# Mutating an antibody against a putative Se/S carrier protein

The target was a putative Se/S carrier protein-like domain-containing protein from the Terrabacteria group.

Target sequence: MRAKRPTLVITFPTTTAALSWERQCMERKVPGRLIPVPVTITADCGLAWAMPLAERGRLSEMDGPYSALFEMEL

Starting antibody Fv, numbered sequentially along each chain: VH: QVQLVQSGAEVKKPGSSVKVSCKASGGSIRNYLISWVRQAPGQGLEWMGWIISRYELANYAQKFQGRVIITADESSNTAYMELNSLKSEDTAVYYCAKEIDTYIGRMLVIEPNALDIWGQGTMVTVSS VL: DIVLTQTPLSLPVSLGDQASISCRSSQSLLLNGVDNMLHWYLQKPGQSPKLLIYKASNRFSGVPDRFSGSGSGTDFTLKISRVEAEDLGVYFCSQNTYLQWATFGAGTKLELK

Predicted complex (target, then binder):
Amino acid sequence: MRAKRPTLVITFPTTTAALSWERQCMERKVPGRLIPVPVTITADCGLAWAMPLAERGRLSEMDGPYSALFEMEL
Amino acid sequence: QVQLVQSGAEVKKPGSSVKVSCKASGGSIRNYLISWVRQAPGQGLEWMGWIISRYELANYAQKFQGRVIITADESSNTAYMELNSLKSEDTAVYYCAKEIDTYIGRMLVIEPNALDIWGQGTMVTVSS
Amino acid sequence: DIVLTQTPLSLPVSLGDQASISCRSSQSLLLNGVDNMLHWYLQKPGQSPKLLIYKASNRFSGVPDRFSGSGSGTDFTLKISRVEAEDLGVYFCSQNTYLQWATFGAGTKLELK
Repeated sequence: MRAKRPTLVITFPTTTAALSWERQCMERKVPGRLIPVPVTITADCGLAWAMPLAERGRLSEMDGPYSALFEMEL
Repeated sequence: QVQLVQSGAEVKKPGSSVKVSCKASGGSIRNYLISWVRQAPGQGLEWMGWIISRYELANYAQKFQGRVIITADESSNTAYMELNSLKSEDTAVYYCAKEIDTYIGRMLVIEPNALDIWGQGTMVTVSS
Repeated sequence: DIVLTQTPLSLPVSLGDQASISCRSSQSLLLNGVDNMLHWYLQKPGQSPKLLIYKASNRFSGVPDRFSGSGSGTDFTLKISRVEAEDLGVYFCSQNTYLQWATFGAGTKLELK
């Protein structure tokens, strides 16, 4: 039902890394949320960070390990 | 036919800085992950960091944190590596290299991959 | 950090020999249960490194079929079925299972006896 939007999806090596990334985003008011990894993506951790693609310039504000970056419509 | 062409050799004094350029042709640097790797004479390869210009995102190896700045200029299709507070131990050949890039249909995928295209290297000599 | 240990560090050969080079990782390099993110490069004297094998076993374009890679998880091997003069140089393994972290092995020098 929702319109799909250009989305940056970030995958992580571990659940701990994904949760740490979410905390950093919340602290810095970076828009986004954790989602289950989309079915089109294979990742070691089942959680991914989804954020508006337009906010991609804010990636440098967070620290910690991540695995891959995907641009998709969600 | 992507190519990476680097700036020429430099001789520097201790305490100074160097900025090495890496110009891409045959493709847009905006979509590449560009790594910088150095090699001291007679030694192995040492990863320094990378940049993804599209995301304004750079990362550095812990050893170089605070001394290295990696940037890109999309209008000139050029990446740069600046190393500050040079020491004699920084005498090395500095390479830029790009990772294999992947699309799945229209989806841009930036994921870990091998370094398929290397620049020719830039010798930086640090001596008094 | 993920540590890559190459053995041997020096490998003297005669032309026509089979050569085998090992790279062992302190952690599994298997990404998503699919790809082993271990790559092999050759650096000939005075040249930039060149990609030979990516993702453990895939020969890069233009690489002769006498080169083969194998292994999974933490233990990887590069083999050359018959060494030619153009194969002499230093072989590096490399890993990058995460975008933020990349490392190289110390290198194996393939040289004539």

All structures and outcomes here were computed by a prediction model, not measured, and real binding may differ.

## 1. Light Q100F

Light Gln100, in CDR-L3, had no assignable contacts because the starting antibody could not be placed reliably. With Q100F present, the predicted hold on the target loosened. The placement stayed uncertain, leaving no structural explanation.

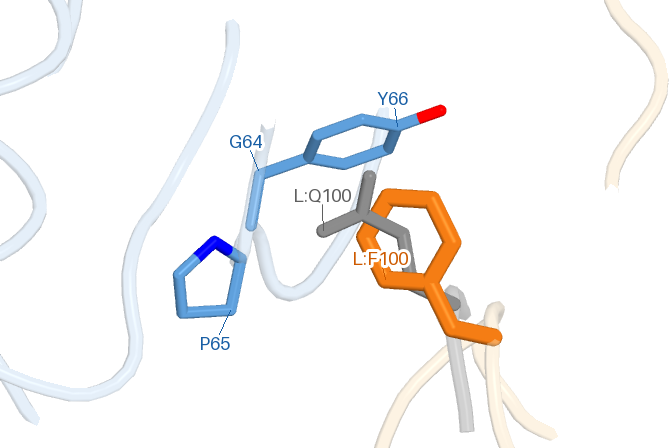
Light Q100F near target Gly64, Pro65 and Tyr66, with the old side chain gray, the new one orange and target residues blue. Here and below, any dashes link polar atoms that lie close in one sampled model; the discussion ignores those that don't recur across predictions.

## 2. Heavy L57N/L108F/V109A and light G33A

These mutations spanned CDR-H2, CDR-H3 and CDR-L1 of the same unsettled parent. As a result of the four, predicted affinity decreased. Again, no dependable binding mode emerged to show why.

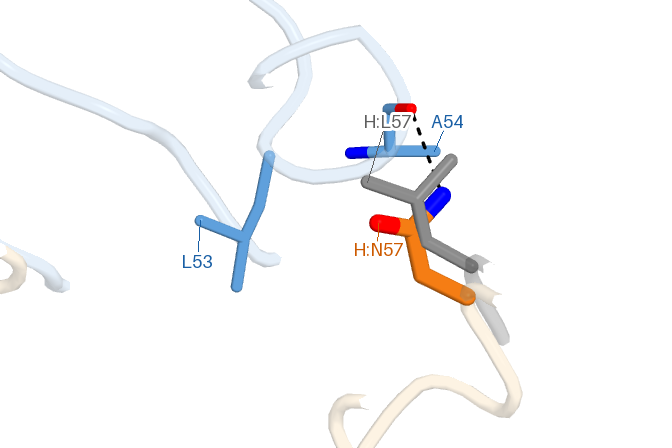
Heavy L57N near target Leu53 and Ala54, with the old binder overlaid on the new pose.

## 3. Light L31F

Light Leu31, in CDR-L1, likewise had no known partner. The predicted outcome for L31F was a large gain, and this mutant became the parent. The antibody now had a defined position, with light Phe31 against target Ser67. A broad, rigid ring may have seated better on that strand than leucine.

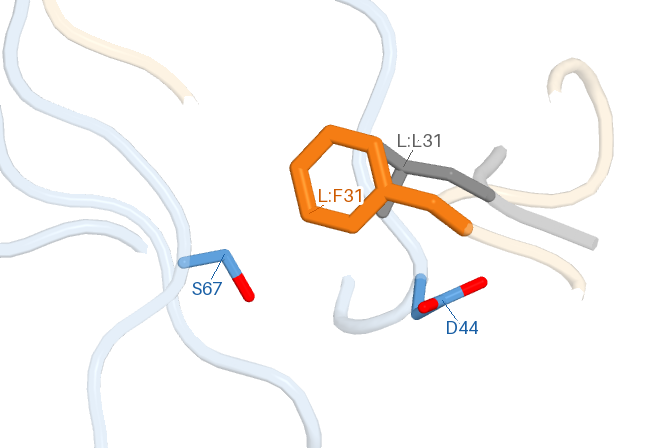
Light L31F with target Asp44 and Ser67.

## 4. Heavy L57A and light W101R

Heavy Leu57 in CDR-H2 rested against target Leu59 and Ser60, while light Trp101 in CDR-L3 had no consistent partner. With both mutations present, the modelled grip weakened. The alanine kept only target Leu59, and the arginine found no partner. Light Asn32 and Gly33 also let go of target Asp44, which may have contributed.

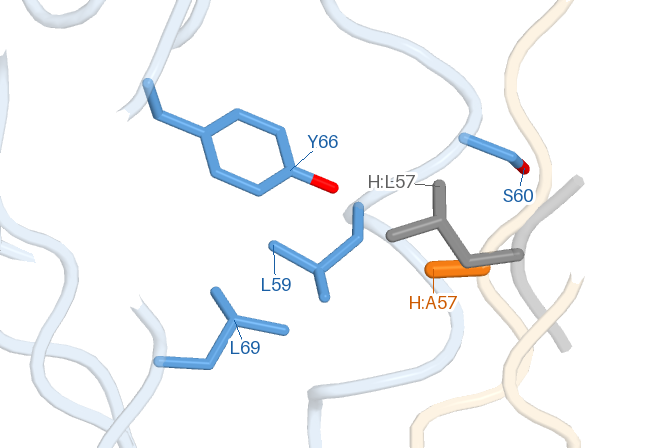
Heavy L57A with target Leu59, Ser60, Tyr66 and Leu69.

## 5. Heavy L33V

Heavy Leu33, in CDR-H1, made no lasting contact with the target. As a result of L33V, predicted affinity fell sharply, and the complex lost its defined arrangement. Direct contacts did not explain this.

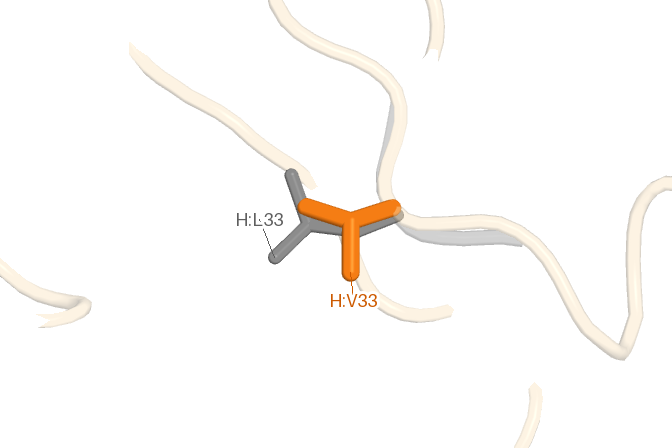
Heavy L33V, with no target residue close enough to draw.

## 6. Heavy E99L/E111T and light Q100P/W101R

In CDR-H3, heavy Glu99 had no regular partner and Glu111 grazed target Ser67 and Ala68. Light Gln100 hydrogen-bonded to the target's Gly64 backbone and lay against its Pro65 and Tyr66, while light Trp101 was unengaged.

Against the parent, the computed outcome was a large gain, and all four mutations were carried forward. Heavy Thr111 hydrogen-bonded to the target's Ser67 backbone, and light Pro100 leaned on target Tyr66. Heavy Leu99 and light Arg101 made no stable contact. The new bond or a stiffer CDR-L3 may have helped, but no mutation could be credited alone.

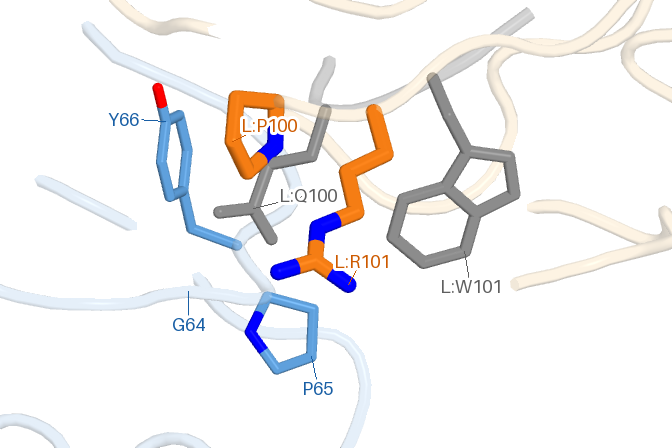
Light Q100P/W101R with target Gly64, Pro65 and Tyr66.

## 7. Heavy L108V and light F31W

Heavy Leu108 in CDR-H3 brushed target Leu69 and Phe70, and light Phe31 sat against target Ser67. With this pair present, the predicted hold slackened. The valine skimmed only target Leu69. The tryptophan hydrogen-bonded to the target's Ser67 backbone, but heavy Thr111 lost its own bond there, and heavy Trp50 and Asn59 left target Tyr66. The bulkier ring may have displaced neighboring contacts.

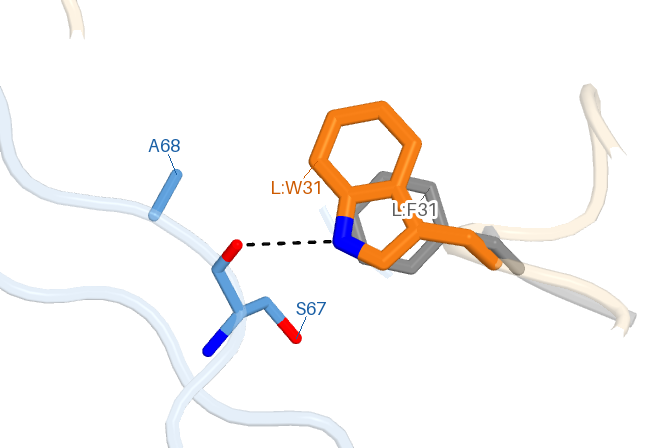
Light F31W with target Ser67 and Ala68.

## 8. Heavy L57S

Heavy Leu57 still lay against target Leu59 and Ser60. After L57S, predicted affinity held about level, and the parent was kept. The serine hydrogen-bonded to the target's Ser60 backbone, while heavy Tyr55 shifted from target Leu53 to Arg56 and Leu59. Gains and losses apparently balanced.

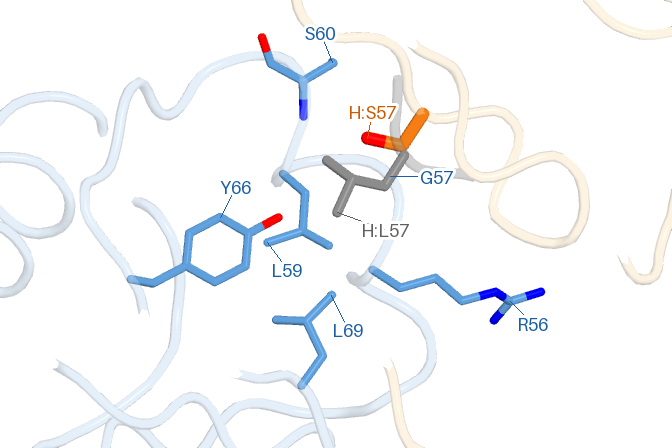
Heavy L57S with target Arg56, Gly57, Leu59, Ser60, Tyr66 and Leu69.

## 9. Heavy L33V/L57A

Heavy Leu33 remained without a partner, and heavy Leu57 still met target Leu59 and Ser60. The predicted outcome for the pair was a gain, making this the new parent.

The valine stayed clear of the target, and the alanine only skimmed its helix. However, heavy Tyr55 settled against target Arg56 and Leu59, and heavy Asn59 hydrogen-bonded to the target's Leu59 backbone. Smaller side chains may have let CDR-H2 reseat. Both mutations had appeared in earlier losses, so their effects seemed to depend on the surrounding sequence.

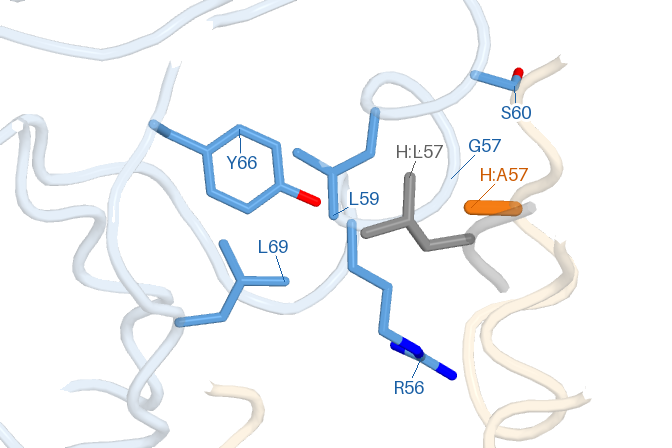
Heavy L57A with target Arg56, Gly57, Leu59, Ser60, Tyr66 and Leu69.

## 10. Heavy Y55D

Heavy Tyr55 in CDR-H2 nestled against target Leu8, Arg56, Leu59 and Glu71, and hydrogen-bonded to that glutamate. With Y55D present, the modelled hold loosened greatly. The aspartate formed a salt bridge with target Arg56, but gave up both leucines and put negative charge beside target Glu71. The ion pair probably could not repay the lost nonpolar contact and hydrogen bond.

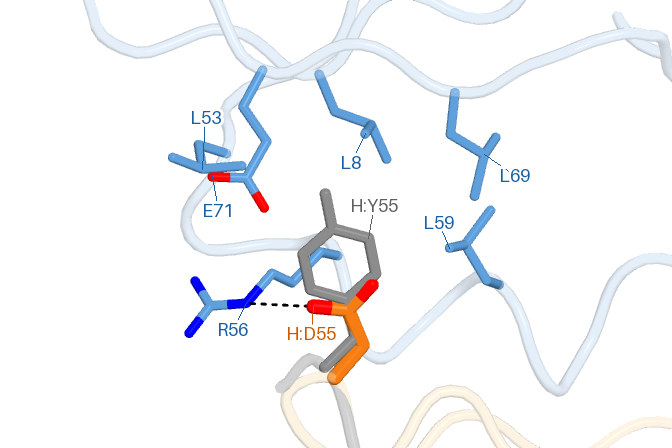
Heavy Y55D with target Leu8, Leu53, Arg56, Leu59, Leu69 and Glu71.

## 11. Heavy Y55F and light F31L/T97L/P100Q

Heavy Tyr55 occupied the site just described. Light Phe31 met target Ser67, while light Thr97 grazed target Tyr66 and light Pro100 pressed against it. As a result of these mutations, expected affinity dropped steeply.

Heavy Phe55, lacking a hydroxyl, left target Glu71 and lay among target Leu8, Leu53, Leu69 and Phe70. Light Leu31 only brushed target Asp44, and light Leu97 had no partner. Light Gln100 bonded to the target's Gly64 and Tyr66 backbone, but heavy Asn59 and light Leu99 lost their backbone bonds. Several anchors had gone at once, so blame could not be assigned.

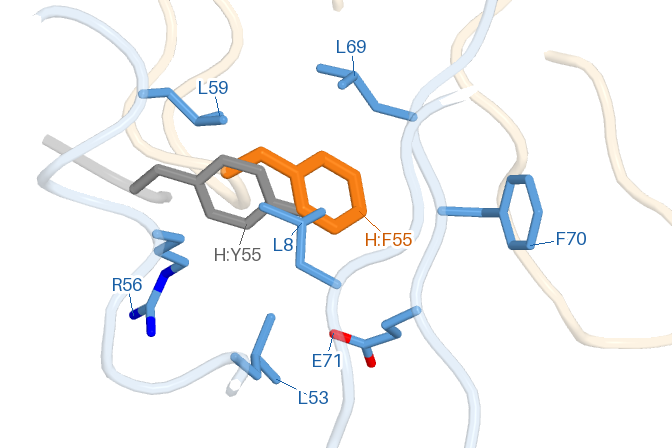
Heavy Y55F with target Leu8, Leu53, Arg56, Leu59, Leu69, Phe70 and Glu71.

## 12. Heavy Y55E and light L30R

Heavy Tyr55 linked target Leu8, Arg56, Leu59 and Glu71, whereas light Leu30 in CDR-L1 had no steady partner. Relative to the parent, the predicted outcome was a loss. The glutamate paired with target Arg56 and kept Leu59, but probably suffered from sitting near target Glu71, as aspartate had. Light Arg30 stayed unengaged.

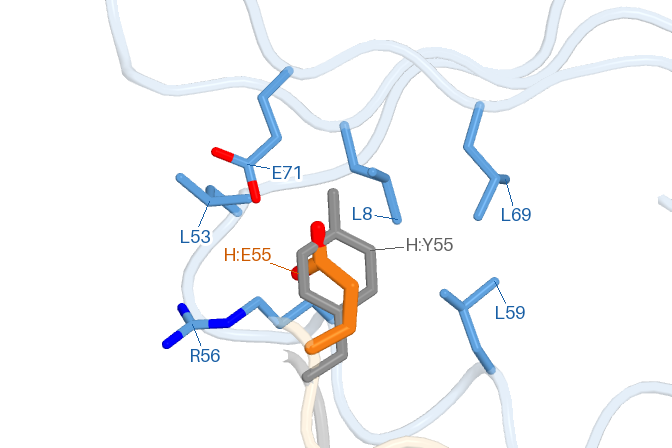
Heavy Y55E with target Leu8, Leu53, Arg56, Leu59, Leu69 and Glu71.

## 13. Heavy Y55V and light R101K

Heavy Tyr55 was bonded to target Glu71, and in this parent light Arg101 formed a salt bridge with target Asp63. With both replaced, the predicted grip weakened greatly. The valine touched only target Leu8 and Arg56, and the lysine lost the bridge despite its positive charge. Either shortfall in reach could have mattered.

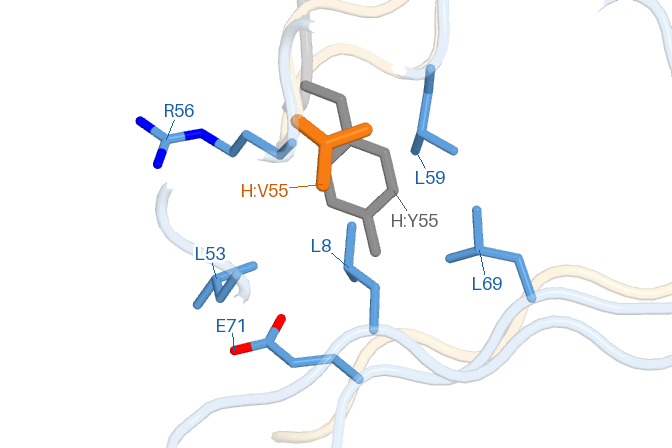
Heavy Y55V with target Leu8, Leu53, Arg56, Leu59, Leu69 and Glu71.

## 14. Heavy N59M/V109L

Heavy Asn59 in CDR-H2 hydrogen-bonded to the backbone of target Leu59 and Met62, and heavy Val109 in CDR-H3 touched target Phe70. As a result of the pair, computed affinity decreased. The methionine lay against target Tyr66, and the leucine added target Ala68. This extra packing seemingly did not replace the asparagine's hydrogen bonds.

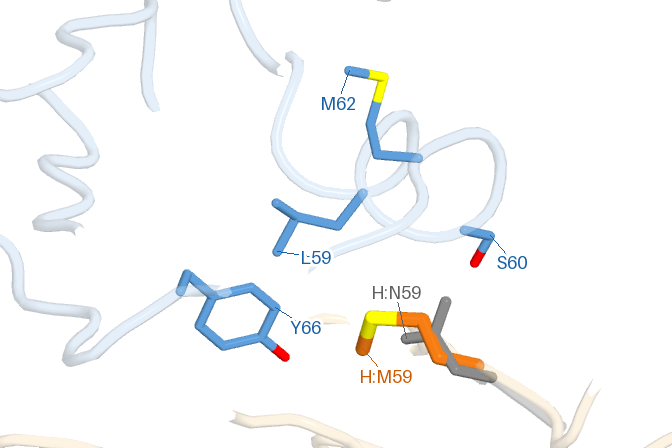
Heavy N59M with target Leu59, Ser60, Met62 and Tyr66.

## 15. Heavy W50L/I110F and light Y98L/P100R

Heavy Trp50 grazed target Tyr66, and heavy Ile110 held target Leu69 through both backbone and side chain. Light Tyr98 covered target Pro13 and Pro65, and light Pro100 met target Tyr66. The predicted outcome was a large loss.

Heavy Leu50 disengaged, heavy Phe110 kept target Leu69, and light Leu98 lost target Pro65. Light Arg100 added a salt bridge to target Asp63 and a bond to the target's Gly64 backbone. Yet heavy Asn59 and light Leu99 again lost their backbone bonds, which perhaps outweighed those additions.

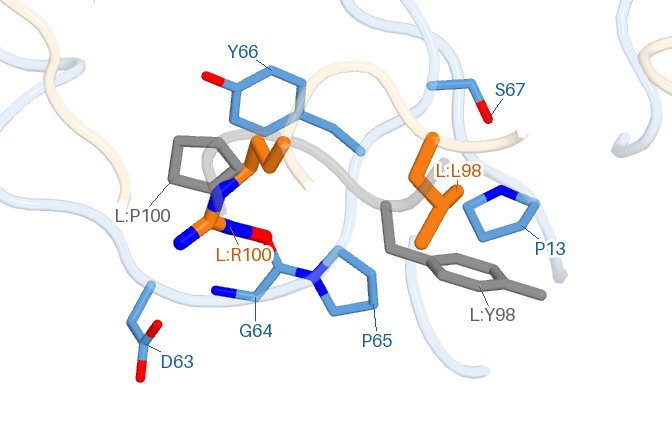
Light Y98L/P100R with target Pro13, Asp63, Gly64, Pro65, Tyr66 and Ser67.

## 16. Heavy I52P/A58S/I110V and light L30G

Heavy Ile52 lightly touched target Leu59, Tyr66 and Leu69, and heavy Ala58 skimmed target Ser60. Heavy Ile110 gripped target Leu69, while light Leu30 was free. With all four mutations present, the predicted hold was about unchanged, and the parent stayed. Heavy Val110 preserved both links to target Leu69, and the other three positions remained marginal, which probably explained the tolerance.

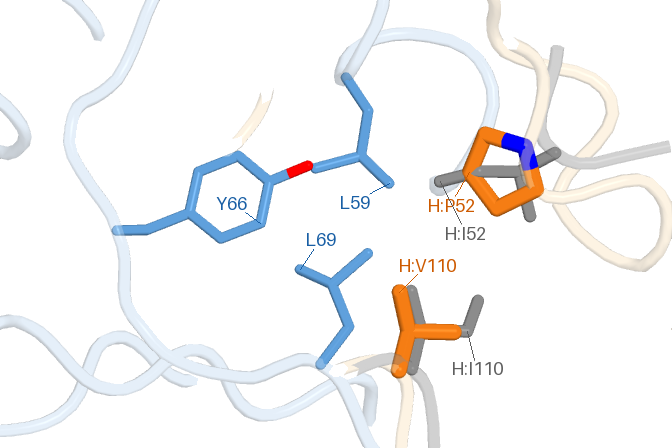
Heavy I52P/I110V with target Leu59, Tyr66 and Leu69.

## The best design

Mutant 9 was the best overall, with a confidently modelled interface and far stronger predicted binding than the start. It carried heavy L33V/L57A/E99L/E111T and light L31F/Q100P/W101R.

Final sequence: VH: QVQLVQSGAEVKKPGSSVKVSCKASGGSIRNYVISWVRQAPGQGLEWMGWIISRYEAANYAQKFQGRVIITADESSNTAYMELNSLKSEDTAVYYCAKLIDTYIGRMLVITPNALDIWGQGTMVTVSS VL: DIVLTQTPLSLPVSLGDQASISCRSSQSLLFNGVDNMLHWYLQKPGQSPKLLIYKASNRFSGVPDRFSGSGSGTDFTLKISRVEAEDLGVYFCSQNTYLPRATFGAGTKLELK

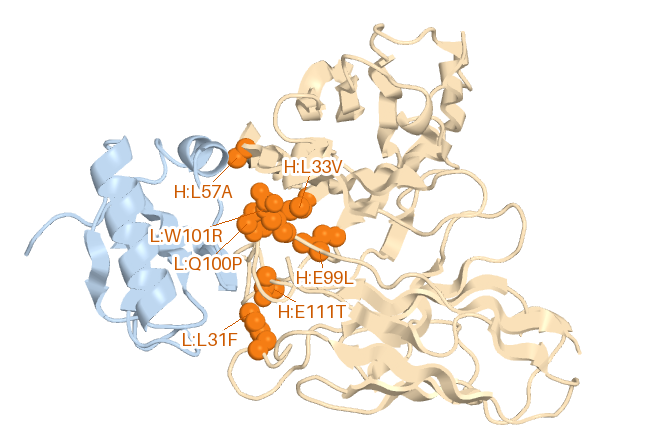
The final complex, with the target pale blue, the binder pale orange and side chains that differ from the start as orange spheres.

## What the target wants

The predictions favored tyrosine at heavy 55, offering a ring to target Leu8, Arg56 and Leu59 and a hydroxyl to target Glu71. They also favored phenylalanine at light 31, against target Ser67. These two positions had support from single mutations.

The best model also used heavy Asn59 to bond to the target's backbone, and nonpolar heavy Ile104, Met107 and Val109 around target Phe70. Heavy Ile110 and light Leu99 paired backbone to backbone with target Leu69 and Tyr66, and valine seemed acceptable at heavy 110. Light Asn32 and Gly33 held the target's Thr42–Asp44 loop. Light Tyr98 covered two target prolines, light Pro100 met target Tyr66, and light Arg101 reached target Asp63. A small residue sufficed at heavy 57.

The predictions disfavored acidic or short side chains at heavy 55, and generally disfavored trading backbone hydrogen bonds for extra bulk or a new salt bridge.